Shaping a nanobody against a TfoX N-terminal domain-containing protein

The nanobody (VHH) covers a patch of strands and loops on a TfoX N-terminal domain-containing protein, of which the sequence here may be just one domain. The patch is rich in aromatic and other nonpolar side chains, with several lysines among them. All structures and outcomes below come from computer prediction, and real binding may differ.

Target sequence: MRDIMKYYSDDEMKHLRTTFEETVLHWPQVSTKMMFGCPCYQVNGRLFAFLVTNGLVITQLDKADREALSNQHQTTFFQAGKKIVRGWVRLSTNNKKDLDRLMPYVRKGYESALRKE

Starting nanobody: QVQLVESGGGLVQAGGSLTLSCVASGRTLSDFEMGWFRQAPGKEREFVAAISLSGGSTNYADSVKGRFTISRDDAKNTVYLQMNSLKPEETAVYYCAATEADLPVFDEEYVDYWGQGTQVTVSS

Backbone model:
């Protein structure tokens, strides 16, 4: 119970989660599961994105795509306590329009994860 | 510095049960999310189970859900994998894994410490 509310609140995120899933679950070989309370999205078992309260994390962007994304949007690396997870790019989003602007980068993360297969 | 040592592997008939243990030394398990991965001959290492830092959340691969149970006993610095109703395709080396952070996802790329592995062989 307490673990699942640390990073993700479905009460706050359900409208964005629905919108996100309507796009990404349409993509070939994508699956979703809850892990420690966050909805996670994988292609062939490789994580490419997950949702947090008021945010989206993309995990498979290469350096060039991360730089392009940071030039257009405010980004951080995901951080848990003292651990900075380099390569996990966090973007704030709390509405459908902002989420839709980020979806091309989610697609790039998905394609990168798919190619590693 | 953390060292993870698995034990409890061996030969078991299909339908049987085994309990794997992973004992940590060097630091207390209370600082770690813990998990199990397995690698069958000729296959990539795959996720089996994970347990959160507090022990309040668990996650399982779909293929083992309902048959395997991960647990932790931080007082003994040990994580367990109870495996019931074992199938021949579950023959693999099983690895204990630890991540030093309370991350929302237990991902192989961000595991900080691995055990040496223990062989589980399920005969038909």
């Amino acid at each position: 119970m307490r673990d699942i509310m640390k990073y993700y609140s479905d009460d706050e995120m359900k409208h964005l989660r629905t919108t996100f899933e309507e796009t990404v679950l349409h993509w070939p070989q994508v699956s979703t599961k809850m892990m420690f309370g966050c909805p996670c999205y994988q292609v062939n078992g490789r994580l490419f994105a997950f949702l947090v309260t008021n945010g989206l994390v993309i995990t498979q962007l290469d350096k060039a795509d991360r730089e392009a994304l940071s030039n257009q949007h405010q980004t951080t690396f995901f951080q848990a306590g003292k651990k900075i997870v380099r390569g996990w790019v966090r973007l704030s989003t709390n509405n459908k329009k902002d989420l839709d602007r980020l979806m091309p980068y989610v697609r790039k993360g998905y394609e990168s994860a798919l190619r590693k297969e | 510095q953390v060292q993870l040592v698995e034990s409890g592997g061996g030969l078991v008939q299909a339908g049987g049960s085994l309990t794997l243990s992973c004992v940590a030394s060097g630091r207390t398990l209370s600082d770690f999310e813990m998990g199990w991965f397995r690698q069958a001959p000729g296959k990539e290492r795959e996720f089996v189970a994970a347990i959160s830092l507090s022990g309040g959340s668990t996650n399982y691969a779909d293929s083992v859900k309902g048959r395997f149970t991960i647990s932790r006993d931080d007082a003994k610095n040990t994580v367990y994998l109870q495996m019931n109703s074992l199938k021949p395709e579950e023959t693999a080396v099983y690895y204990c894994a630890a991540t030093e952070a309370d991350l929302p996802v237990f991902d192989e790329e961000y595991v900080d410490y691995w055990g040496q592995g223990t062989q589980v062989t399920v005969s038909s």

Residues are numbered sequentially along each chain, not by an antibody scheme. At the start, the binder's CDR1 and CDR2 gather around target F36, while CDR3 reaches across target Y7, F50, F78, K83 and W88. Every substitution is in the binder, and each trial is made from and compared with the current lead, initially the starting nanobody.

Trial 1. What does S52->N do in CDR2, where the serine hydrogen-bonds to target D3 and rests against target F36? Result: The design ranks higher and becomes the current lead. Asparagine keeps the F36 contact but loses the bond to D3, and binder L103 picks up target F78. The D3 bond appears dispensable, though the contacts do not clearly explain the gain.

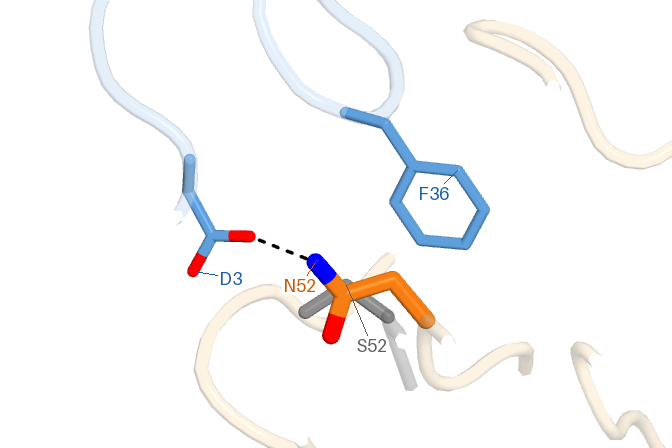
S52->N is shown with target D3 and F36, with the old side chain gray, the new one orange and target residues blue. Each close-up shows one of several predicted models, with close polar atoms joined by dashes; the discussion ignores those that don't recur across predictions.

Trial 2. How does N59->V/E100->D/Y110->V fare? In CDR2, N59 lies against target K33 and M35 and hydrogen-bonds to K33 and the M34 backbone. In CDR3, E100 only grazes target K83, while Y110 rests on target V85 and W88 and bonds to the G87 backbone.

Result: The combination is a better predicted binder, and all three substitutions are carried forward. V59 trades the hydrogen bonds for contact with target F36 alongside K33 and M35, and binder D62 forms a salt bridge with K33. V110 keeps target V85 and W88 and adds K83, including a backbone hydrogen bond. D100 makes no lasting contact. Compact nonpolar side chains may suit these surfaces, but no single substitution can be credited.

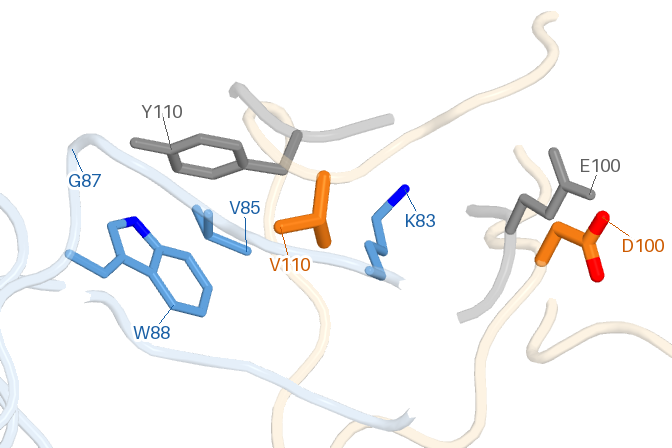
Y110->V and E100->D are shown with target K83, V85, G87 and W88.

Trial 3. What follows from P104->W? This CDR3 proline sits among target Y7, C38, F50 and F78, and its backbone hydrogen-bonds to that of target F36. Result: The variant ranks far lower, and the model cannot place it on the target with confidence. Tryptophan is probably too bulky for the pocket, and the loop also gives up proline's rigidity.

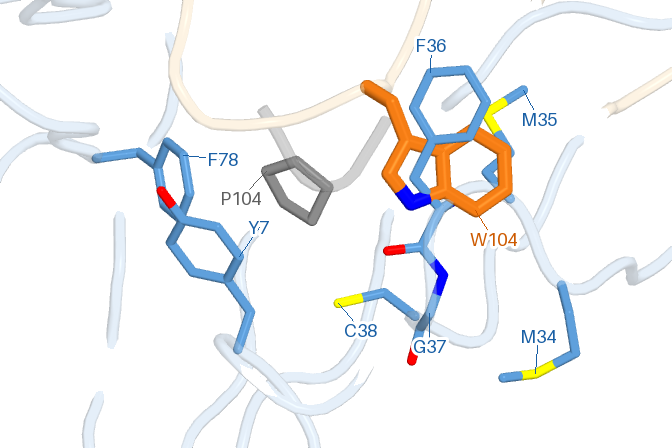
P104->W, laid onto the earlier design's pose, is shown with target Y7, F36, C38 and F78.

Trial 4. What about S54->T/V59->M/D102->L? In CDR2, S54 has no stable contact and V59 touches target K33, M35 and F36. In CDR3, D102 forms a salt bridge with target K6 and a backbone hydrogen bond to target Y7.

Result: Together they are predicted to impair binding severely. T54 stays uninvolved, M59 loses K33, and L102 keeps the backbone bond but cannot pair with K6. Losing the salt bridge is a plausible cause, although the three effects cannot be separated.

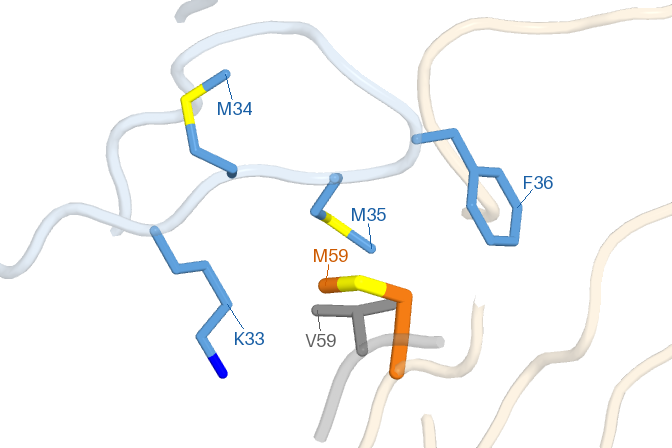
V59->M is shown with target K33, M34, M35 and F36.

Trial 5. How does P104->A affect the proline's seat among target Y7, C38, F50 and F78? Result: It brings a large predicted loss. Alanine reaches only Y7, the binder settles differently, and binder A101 and L103 leave target K83. Since both a larger and a smaller residue do badly, proline probably supplies the right volume, the right loop shape, or both.

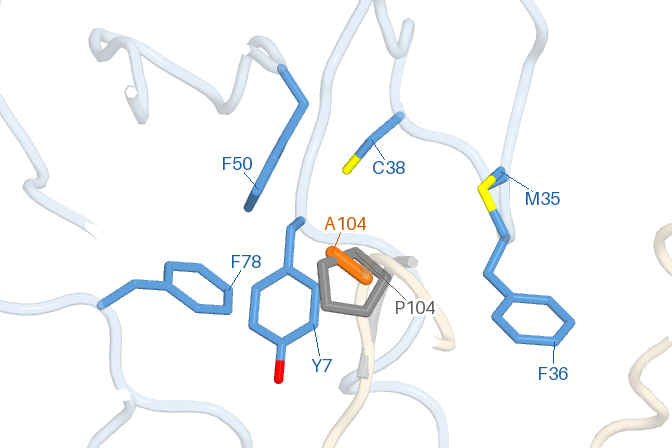
P104->A is shown with target Y7, F36, C38, F50 and F78.

Trial 6. What happens with N52->L, where the CDR2 asparagine leans on target F36? Result: The design is predicted to bind much worse. Leucine finds no lasting partner, and binder P104 loses target F50. Although leucine is close to asparagine in size, its forked nonpolar end may fit less well here than the flat, polar amide. An aromatic neighbour does not guarantee that a greasier residue will help.

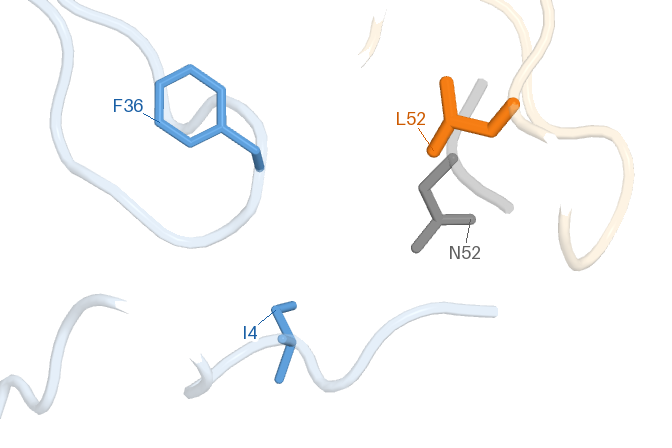
N52->L is shown with target I4 and F36.

Trial 7. What comes of F106->I in CDR3, where the phenylalanine lies against target F36? Result: This is a much poorer predicted binder. Isoleucine touches target M35 and L47 instead, and the nanobody is repositioned. Binder E33 and N52 lose target F36, while binder L103 and P104 move onto it. The phenyl ring probably helps hold the surrounding loops in place around F36.

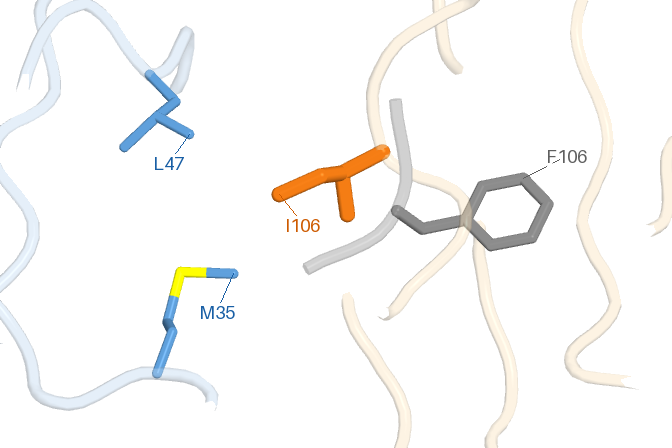
F106->I is shown with target M35 and L47, with the old binder laid onto the new pose.

Trial 8. Where does A50->Q/D107->L/V110->T lead? A50 in CDR2 only brushes target F36. In CDR3, D107 lies against target L47 and W88, and V110 contacts target K83, V85 and W88, with a backbone hydrogen bond to K83.

Result: The variant ranks far lower, with no reliable placement on the target. Glutamine could crowd F36, leucine removes a charge, and threonine brings a hydroxyl to a largely nonpolar contact. Any of these might be responsible.

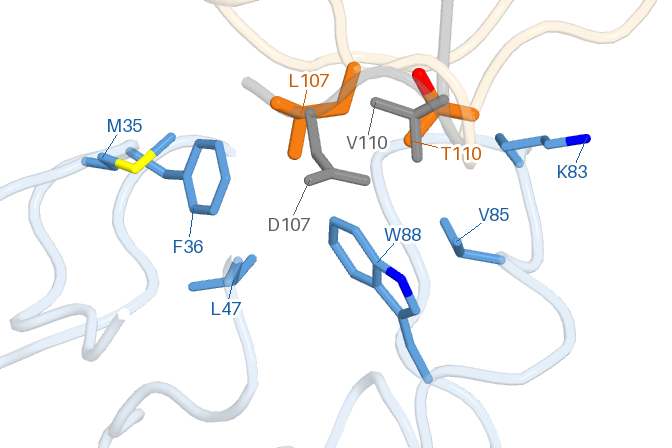
V110->T and D107->L are shown with target L47, K83, V85 and W88.

Trial 9. What is the effect of S54->L/L103->G/D107->Y? S54 in CDR2 has no regular partner. In CDR3, L103 rests on target F78, A80 and K83, and D107 on target L47 and W88.

Result: The predicted loss is large. L54 stays clear of the target, and G103 merely skims target Y7, F36 and A80. Y107 touches target M35 and L47 and hydrogen-bonds to Q42, but binder P104 loses target F50 and binder V110 loses target V85. Glycine may leave a gap and loosen the loop, though its share of the loss is unknown.

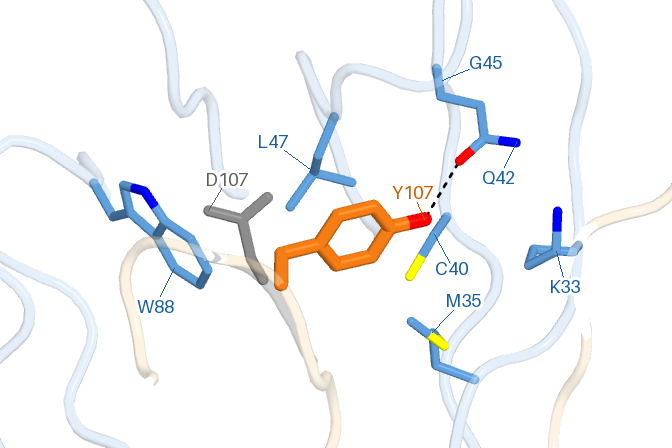
D107->Y is shown with target M35, Q42, L47 and W88.

Trial 10. How does the design respond to V59->N/L103->I/E109->R? V59 in CDR2 touches target K33, M35 and F36. In CDR3, L103 touches target F78, A80 and K83, and E109 lies against target W88 and hydrogen-bonds to it.

Result: It is predicted to bind far worse. N59 hardly reaches M35, I103 exchanges K83 for F36 and W88, and R109 stays by W88 while bonding to the backbone of target T59. The binder moves, and its E33, N52 and S57 all lose target F36. That disruption may explain the drop, but it cannot be assigned to one substitution.

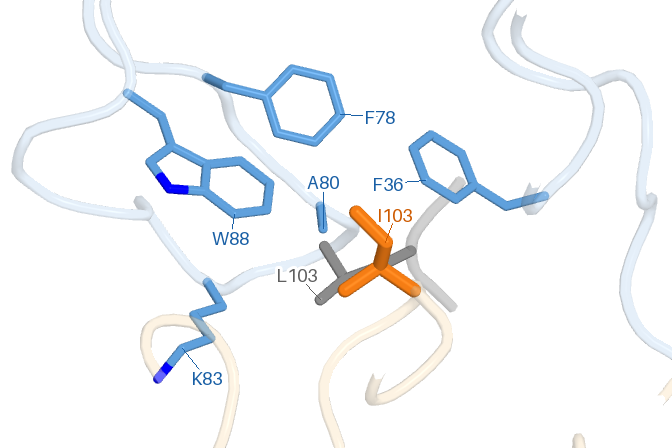
L103->I is shown with target F36, F78, A80, K83 and W88.

Trial 11. What does D112->E do to this CDR3 aspartate's salt bridge with target K83? Result: The design ranks far lower. Glutamate makes only glancing contact with K83. Binder L103 also loses that lysine, binder V105 loses target C40, and binder E109 loses its bond to target W88. The charge is unchanged, so the extra methylene probably puts the carboxylate in the wrong place.

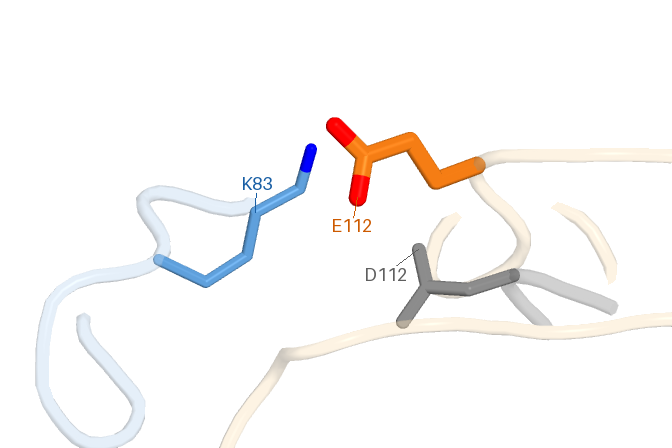
D112->E is shown with target K83.

Trial 12. What happens with E33->D/D102->Q/D107->W? Binder E33 in CDR1 rests on target F36. In CDR3, D102 pairs with target K6 and bonds through its backbone to target Y7, while D107 touches target L47 and W88.

Result: The set is predicted to impair binding greatly, and no dependable binding position emerges. Glutamine cannot form the K6 salt bridge, tryptophan adds considerable bulk, and aspartate shortens the reach toward F36. Which of these matters most is unresolved.

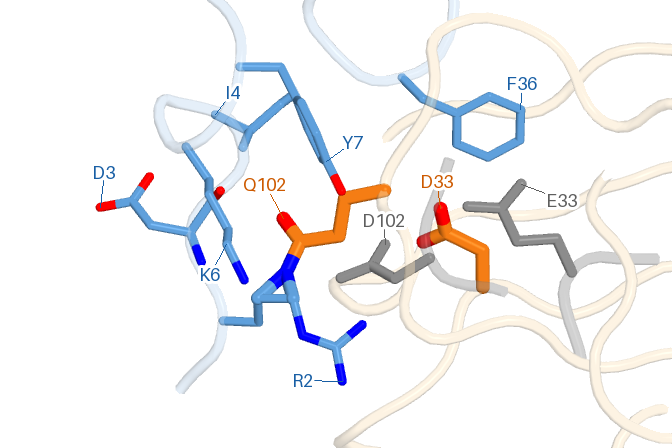
D102->Q and E33->D are shown with target K6, Y7 and F36.

Trial 13. How does E33->Y fare, where the CDR1 glutamate lies against target F36? Result: Predicted binding is about the same, and the current lead stays. Tyrosine also touches F36, while binder L103 loses target K83 and binder V110 loses target V85 and its backbone bond to K83. The position seems to need no negative charge, but a ring brings no net benefit.

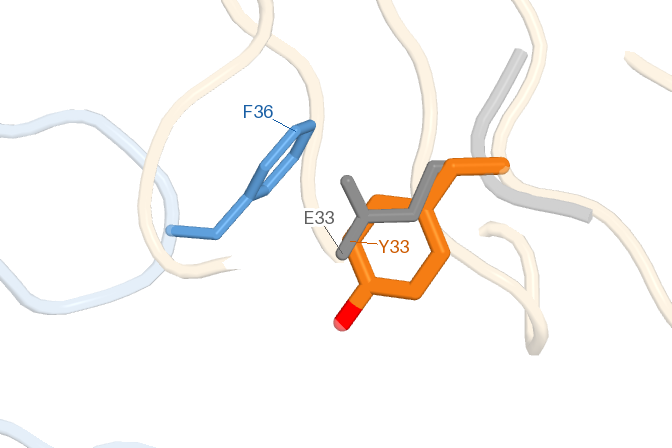
E33->Y is shown with target F36.

Trial 14. What follows when F106->Y adds a hydroxyl to the CDR3 ring that meets target F36? Result: The variant is a far poorer predicted binder. Tyrosine keeps F36 and adds target M35 and L47, but binder P104 loses target F50 and binder E44 loses target E117. The hydroxyl may be awkward in these nonpolar surroundings. Taken with isoleucine, this suggests the site suits the exact shape of phenylalanine.

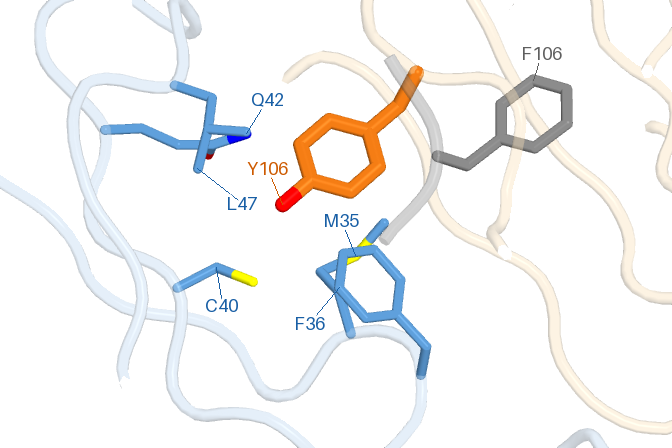
F106->Y is shown with target M35, F36, C40, Q42 and L47.

Trial 15. What comes of T99->I in CDR3, where the threonine only just reaches target K83? Result: The substitution is predicted to improve binding and joins the current lead. Isoleucine settles against K83, probably along the lysine's nonpolar stem. Binder L103 gains target W88, and binder E109 gains a hydrogen bond to target Q60 and a salt bridge with K116. Some contacts go, including the backbone bond between binder P104 and target F36, but the closer fit at K83 may outweigh them.

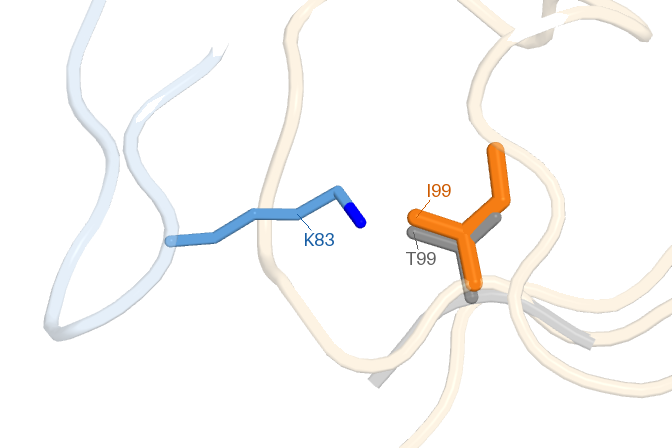
T99->I is shown with target K83.

Trial 16. What does E109->D do in CDR3, where the glutamate now bonds to target Q60 and pairs with target K116? Result: The ranking is essentially unchanged, so glutamate is kept. The shorter aspartate scarcely reaches either partner, which suggests that these polar contacts contribute little.

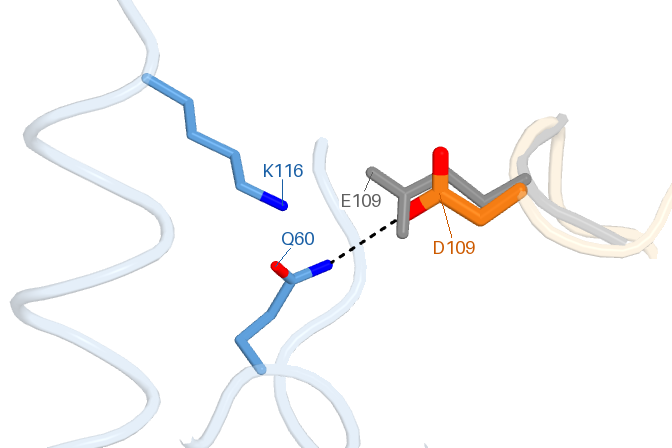
E109->D is shown with target Q60 and K116.

The best design overall is the one from trial 15, carrying S52->N/N59->V/T99->I/E100->D/Y110->V. It ranks far higher than the start, and its interface is predicted with confidence.

Final nanobody: QVQLVESGGGLVQAGGSLTLSCVASGRTLSDFEMGWFRQAPGKEREFVAAINLSGGSTVYADSVKGRFTISRDDAKNTVYLQMNSLKPEETAVYYCAAIDADLPVFDEEVVDYWGQGTQVTVSS

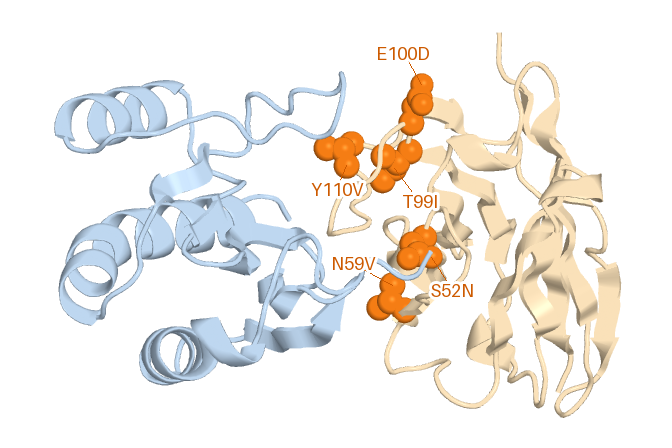
The final complex is shown with the target pale blue, the binder pale orange and the side chains that differ from the start as orange spheres.

What does this target want from a binder? The predictions favor a closely fitted CDR3, with proline at 104 among target Y7, C38, F50 and F78 and phenylalanine at 106 against target F36. They also favor asparagine at binder position 52 beside that same F36. Target K83 appears best served by the short acid D112 together with the nonpolar I99. Binder L103 and V105 add nonpolar contact, though neither is tested alone.

Valines at binder positions 59 and 110 and aspartates at 102 and 107 are worth keeping, on the weaker evidence of combined substitutions. There is some freedom at binder position 33, which accepts tyrosine, and at 109, which accepts either acid. The predictions argue against resizing residue 104, putting isoleucine or tyrosine at 106, placing leucine at 52 and lengthening the acid at 112. On this surface, fit seems to count for more than added bulk or hydrophobicity.